# Substitutions in a minibinder against a Bacteroidales immunity 42 family protein

The target was an immunity 42 family protein from Bacteroidales, possibly a single domain of it, and the binder was a helical miniprotein of 65 residues. All structures and binding outcomes here were predicted by computation, and none came from an assay.

Target sequence: MIIGDPYKFAIIIEFVPDWNTQNSWRNGIILFSINGNLLCDEIRTSTLNVDLHELINNMKRIESDVPISTLIYNMDKHSAFKEMYNTSFPSDINTPNNYIYRVSTTELEDDGYYIFAVANNDSFRILGGKMKMPTMECDNIVEVFLSRCYLSHFLEKLICSAEV

Starting binder: SRRSPSTRALQRMIRFLVGILREANPDPSDEERALRAALLEEPEDVEEALRRFQRVLDAHRRRRQ

Here is the predicted structure of the unmutated complex.
């Protein structure tokens, strides 16, 4: 099942209840697509119900507490991605995490992929890419610009799909 | 069917991902055309489906490069 447009912002999901990993809580696959690019290097099982709820919560926050920053919105994509990463996951142990820009789920981030959103008025800039550790090099940064209407429709379909 | 629900779910995912490849490049080389056709065949078991799923992910990665 596909939610959204893979050439904009989308997820591709399948429930796999009898997956041979003996993990009843690992019951599916989720792939993220931004601007026609899959944010996935290898197969892994996912806790699909948890991933969908985490994504719903992130998208709801972005819609209700819009992450407005004209400065970040207008940065080049590498600088914008790094800035939002450092806001979300600061290296300084005394700085708390701030998830205002965060879209990606924990399991996607465990694969080294991150997704952020920043807004200017009703236009949302979605960035996705890989953060290589320990070097902190960011690779394969992809982006798309989306309307608020697109995100509202995406969230509506996402909620309907998670209710089963 | 002898196929598990996991095998069917993986095959549905592979079909979606091959569809994306077809839209991105509708005039592939003979080698790529043969790969896409092989990916769409019914797998014998979940292990074959997993191998094909990895192959379609590799094809998507190569398209970006």
């Amino acid at each position: 099942m596909i939610i959204g447009d893979p050439y904009k912002f989308a997820i591709i999901i399948e429930f796999v209840p009898d997956w041979n990993t003996q993990n009843s809580w690992r019951n599916g696959i989720i792939l993220f697509s931004i601007n026609g690019n899959l944010l996935c290097d290898e197969i892994r099982t996912s806790t699909l119900n948890v991933d969908l709820h985490e994504l719903i919560n992130n998208m709801k926050r972005i819609e209700s507490d819009v992450p407005i920053s004209t400065l970040i919105y207008n940065m080049d994509k590498h600088s914008a991605f790094k800035e939002m990463y450092n806001t979300s996951f600061p290296s300084d142990i005394n700085t708390p995490n701030n998830y205002i820009y965060r879209v990606s789920t924990t399991e996607l981030e465990d694969d080294g992929y991150y997704i952020f959103a920043v807004a200017n008025n009703d236009s949302f800039r979605i960035l996705g890419g890989k953060m290589k550790m320990p070097t902190m090099e960011c690779d394969n940064i992809v982006e798309v610009f989306l309307s608020r209407c697109y995100l509202s429709h995406f969230l509506e379909k996402l909620i309907c799909s998670a209710e089963v | 069917s002898r196929r598990s629900p996991s095998t069917r779910a993986l095959q549905r995912m592979i079909r979606f991902l091959v569809g994306i490849l077809r839209e991105a490049n509708p005039d592939p080389s003979d080698e790529e055309r043969a790969l896409r056709a092989a990916l769409l065949e019914e797998p014998e078991d979940v292990e074959e489906a997993l191998r094909r799923f990895q192959r379609v992910l590799d094809a998507h990665r190569r398209r970006r490069q």

The site centered on target strand residues I2, I12, I13, E14, I29 and L31. It was bordered by P6 and Y7, a helix carrying D18 and W19, and a loop from G36 to I43. The binder met it with helices 1 and 3. Each variant was built on the template, meaning the best design up to that point, and compared with it.

## H60Y

The binder received H60Y in helix 3, and the predicted outcome was a decline in binding. The histidine had packed against target L38. Tyrosine is longer and may have fitted poorly there, but the variant could not be placed reliably, so the cause remained uncertain.

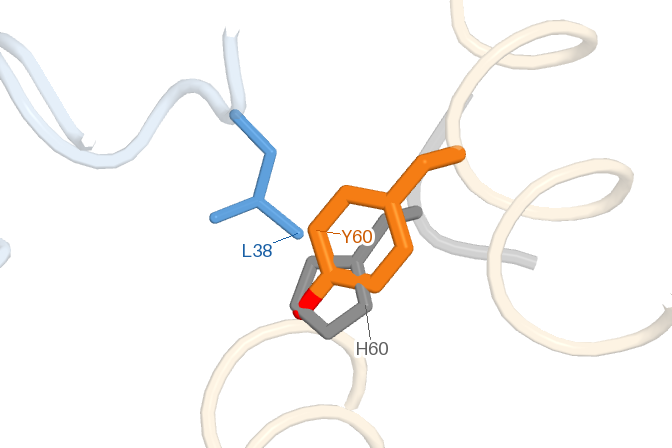
H60Y beside target L38, with the old side chain gray, the new one orange and target residues blue. In every panel, a dashed line is a polar contact in that particular model; the text counts only contacts that most of the models share.

## L17A

Predicted binding for L17A, in helix 1, was far stronger than for the template. Leucine had packed on target L31 and L38, which alanine only grazed. Binder I20 gained packing on target G36 and L38, and binder L10 on target E14, while binder S6 lost target D18 and binder R12 lost its salt bridge to target E14. I inferred that removing bulk let the helix seat better. L17A was carried forward.

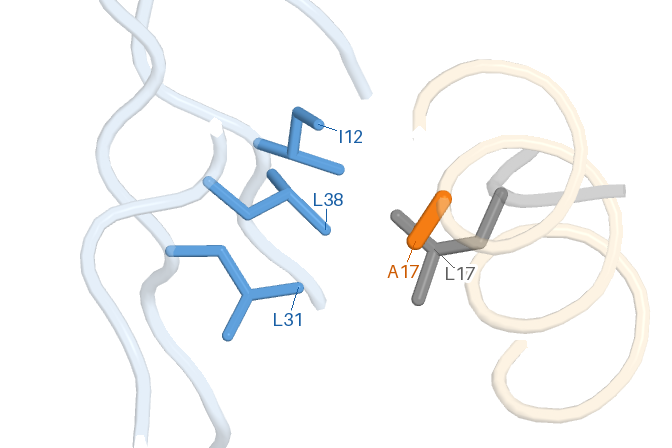
L17A with target I12, L31 and L38.

## I14F

In the modelled complex, I14F in helix 1 enhanced affinity. Isoleucine had made no lasting target contact, whereas the phenylalanine ring reached target I43. Binder L10 also gained target V16 and W19, and binder M13 gained target I13, although binder V46 and L57 lost packing on target V16 and I43, respectively. The ring probably filled a hydrophobic gap. The template now carried L17A and I14F.

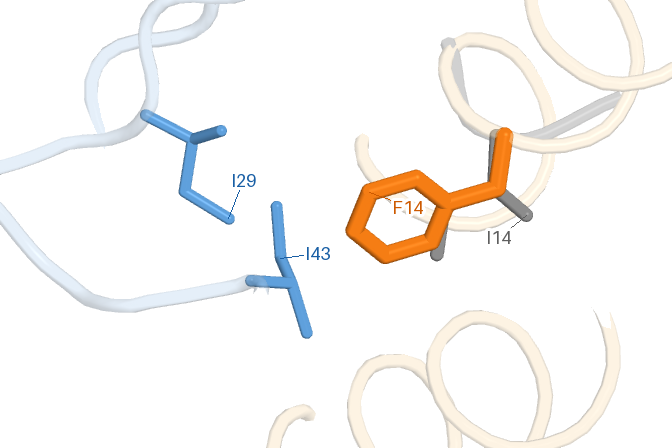
I14F with target I29 and I43.

## F14L

The F14L variant was predicted to bind more weakly than the template. Leucine scarcely reached target I43, and binder L10 lost its packing on target E14, V16 and W19. As with the original isoleucine, hydrophobicity without the ring's reach seemed insufficient.

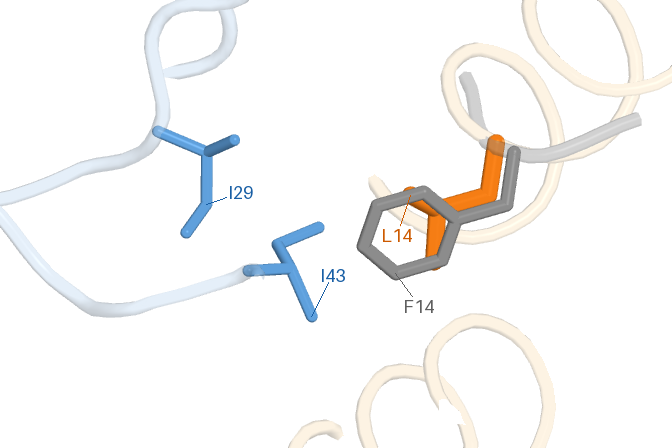
F14L with target I29 and I43.

## L57H

For L57H in helix 3, the computed verdict was strongly unfavorable. Leucine had only brushed target C40, D41 and I43, and the variant had no dependable binding geometry. Such light contacts did not explain so large a loss.

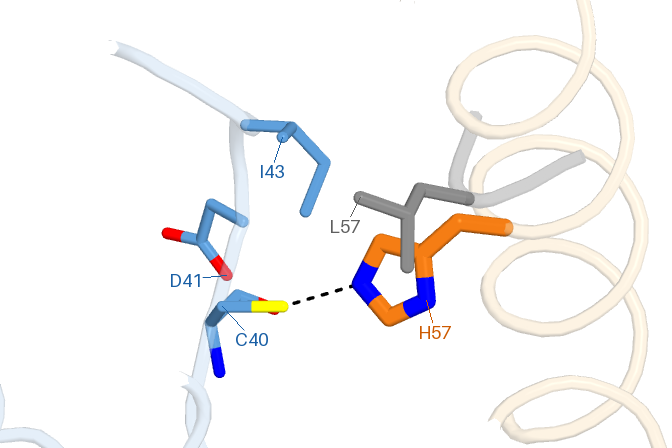
L57H with target C40, D41 and I43.

## L10R

With L10R in helix 1, predicted binding declined sharply. Leucine had packed on target E14, V16 and W19, and the arginine variant had no convincing placement. Although the glutamate offered an opposite charge, a long charged side chain probably suited the valine and tryptophan poorly.

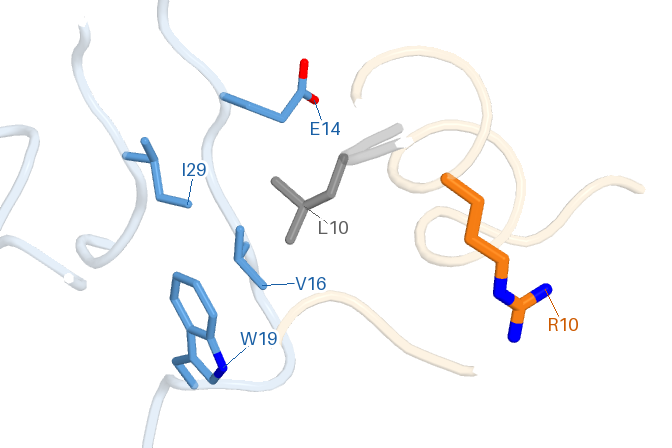
L10R laid onto the template's pose, with target E14, V16, W19 and I29.

## F16P

Binding by F16P, in helix 1, was expected to be far weaker than the template's. Phenylalanine had covered target I2, P6 and I12, and the variant's position on the target was uncertain. Proline removed that broad hydrophobic face and, lacking a backbone amide hydrogen, may also have distorted the helix.

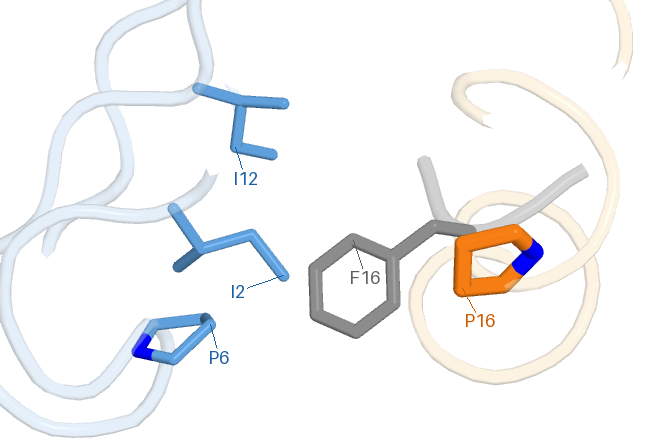
F16P laid onto the template's pose, with target I2, P6 and I12.

## I20M

I20M in helix 1 greatly reduced modelled affinity. Methionine packed on target P6, G36 and L38 just as isoleucine had, and binder E23 even gained a hydrogen bond to target Y7. The contacts left the loss unexplained, though the stiffer, branched isoleucine may have fitted more snugly.

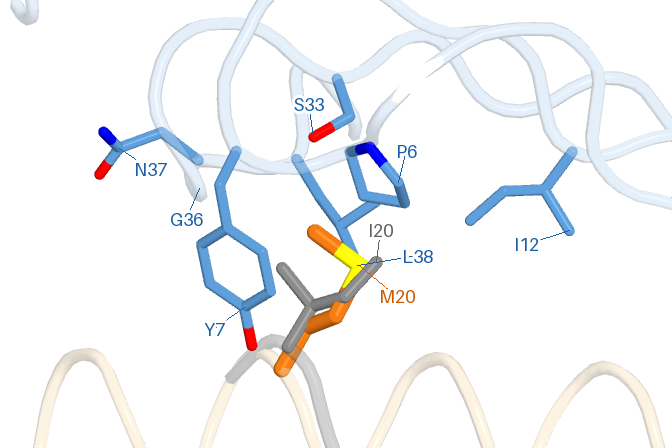
I20M with target P6, Y7, I12, S33, G36, N37 and L38.

## L50Y

The L50Y variant, in helix 3, was predicted to bind much more weakly. Leucine had packed on target W19 and I43, and no trustworthy complex emerged with tyrosine. Its rigid ring and polar hydroxyl may have been too much for that hydrophobic space.

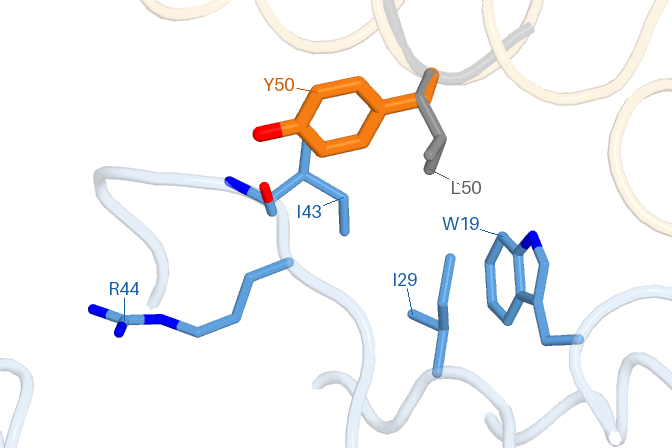
L50Y laid onto the template's pose, with target W19, I29, I43 and R44.

## L10Y

For L10Y, the prediction was strongly unfavorable. Tyrosine replaced the leucine lying against target E14, V16 and W19, and the binder's placement became doubtful. Together with arginine, this suggested little tolerance here for larger side chains with polar ends.

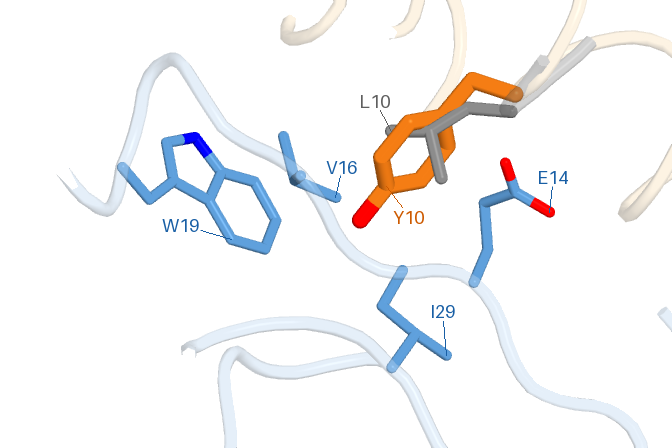
L10Y with target E14, V16, W19 and I29.

## A24L

Introducing A24L in helix 1 brought a large decline in computed binding. Alanine had just skimmed target G36, while leucine packed on target N37. The binder shifted, and its I20 lost target L38, a cost apparently not offset by ending the close approach of like charges between binder D58 and target E42. A branched hydrocarbon may have been a poor partner for this polar loop edge.

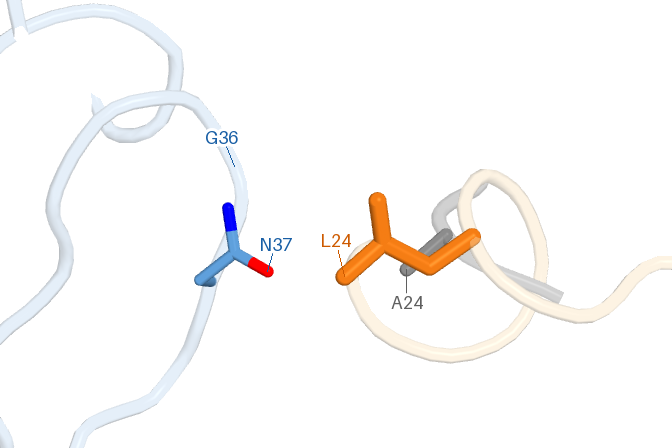
A24L with target G36 and N37.

## F16A

Predicted binding for F16A was far below the template's. Alanine retained target I2 and I12 but lost P6. Binder L10 lost target E14 and W19, and binder F14 lost target I43, while binder R12 regained its salt bridge to target E14. Since alanine favors helices, the missing ring seemed the likelier cause than any backbone disruption.

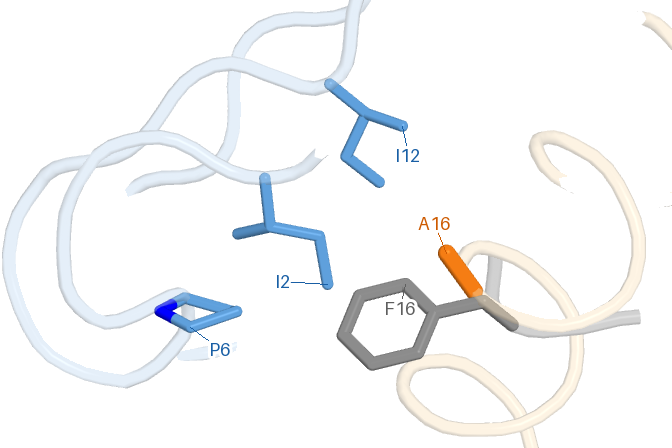
F16A with target I2, P6 and I12.

## V46E

In the model, V46E in helix 3 lowered affinity severely. Valine had packed on target W19, whereas glutamate held no consistent contact. The substitution probably forfeited hydrophobic burial and added a charge with no partner on the target.

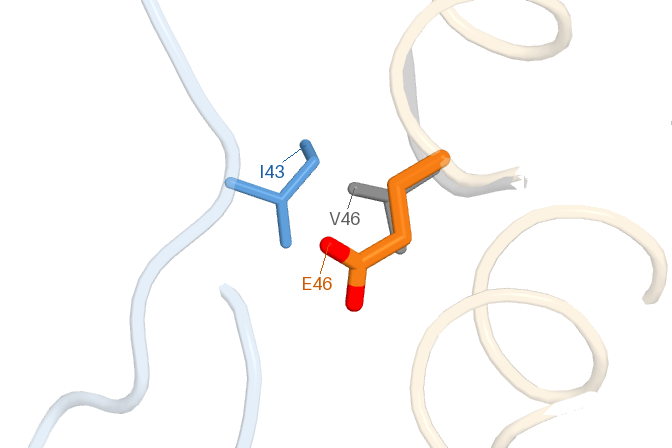
V46E with target I43, the template laid onto the variant's pose.

## M13I

The M13I variant, in helix 1, was expected to bind far more weakly. Methionine had spanned target I12, I13, E14, I29 and L31, of which isoleucine kept only I12 and I29. A long, flexible chain seemed able to follow the strand surface where a shorter, beta-branched one could not.

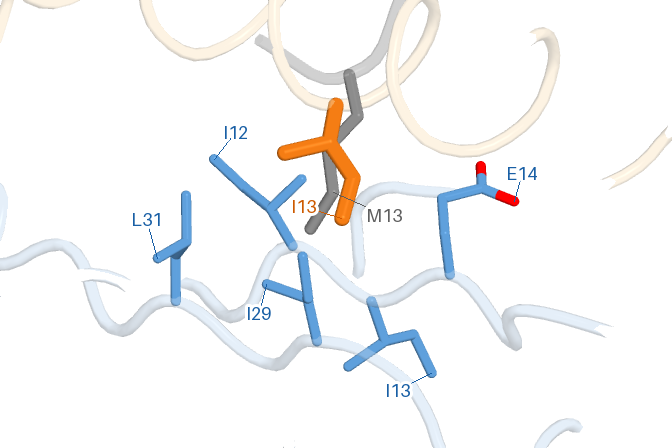
M13I with target I12, I13, E14, I29 and L31.

## A24Q

For A24Q, the computed verdict was roughly neutral. Where alanine had lightly touched target G36, glutamine packed on target N37 and hydrogen-bonded to it. Size alone was therefore unlikely to explain the leucine result, and a flexible polar chain seemed better suited to this edge. The template kept alanine.

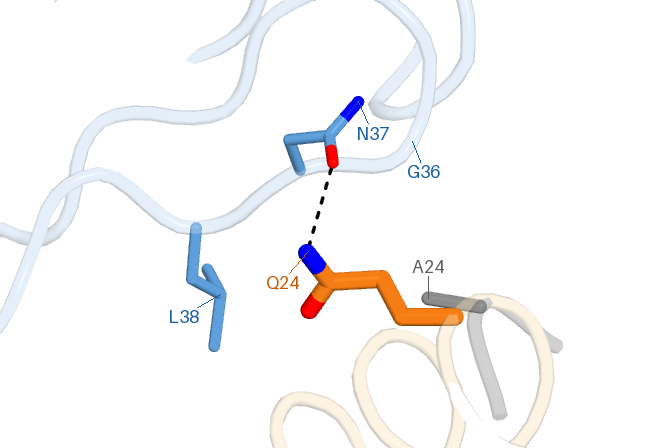
A24Q with target G36, N37 and L38.

## F16I

With F16I, predicted binding fell steeply. Isoleucine lost target P6 and made only glancing contact with target I2 and I12. Binder L10 also lost target E14, and binder L50 lost target I43, although binder D58 no longer lay close to target E42. Like proline and alanine, isoleucine apparently could not replace the ring's coverage.

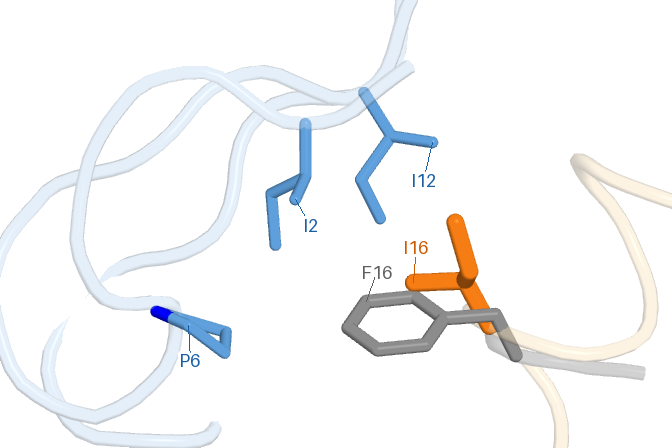
F16I with target I2, P6 and I12.

## E23S

Predicted binding for E23S, in helix 1, was about level with the template's. Glutamate had packed on target Y7, and serine kept that contact while adding a hydrogen bond. Such a bond may gain little where water can serve equally well. The template kept glutamate.

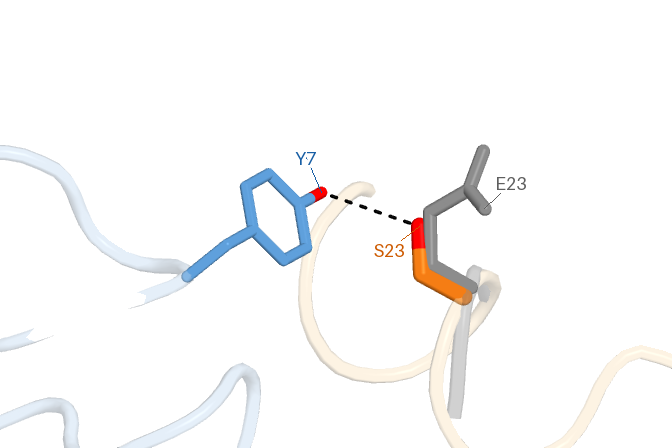
E23S with target Y7.

## The final design and what the target wants

The best design carried L17A and I14F. It was predicted to bind far better than the starting binder, with a confidently modelled interface.

Final binder: SRRSPSTRALQRMFRFAVGILREANPDPSDEERALRAALLEEPEDVEEALRRFQRVLDAHRRRRQ

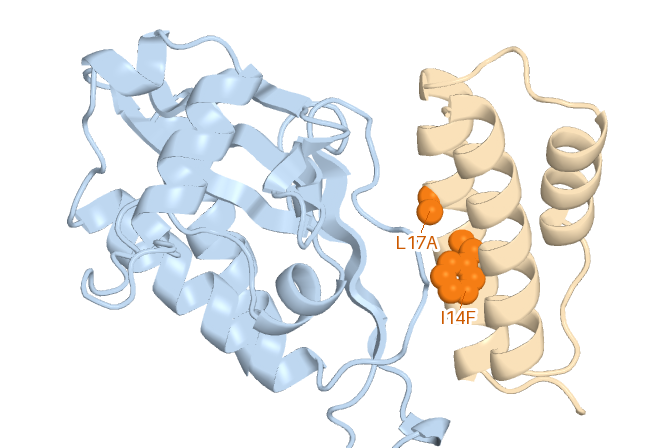
The final complex, with the target pale blue, the binder pale orange and the substituted side chains at 14 and 17 as orange spheres.

The predictions favored a closely fitted hydrophobic face on binder helix 1. That meant leucine at 10 against target V16 and W19, methionine at 13 across the strands, and isoleucine at 20 against target P6, G36 and L38. Phenylalanine was preferred at 14, reaching target I43, and at 16, covering target I2, P6 and I12. Position 17 favored small alanine over leucine.

On helix 3, the predictions favored V46 and L50 against target W19, with L57 and, on the starting binder, H60 left unchanged. Binder F53 packed on target L31 and I43, and binder Q54 and R61 hydrogen-bonded to the target loop's backbone, but these three were never varied.

The models argued against charged or bulky polar side chains at binder positions 10, 46 and 50, loss of either phenylalanine ring at 14 or 16, and leucine at 24. Even conservative hydrophobic swaps at 13 and 20 were costly. Polar substitutions at 23 and 24 were tolerated, but their extra hydrogen bonds brought no clear gain in predicted binding.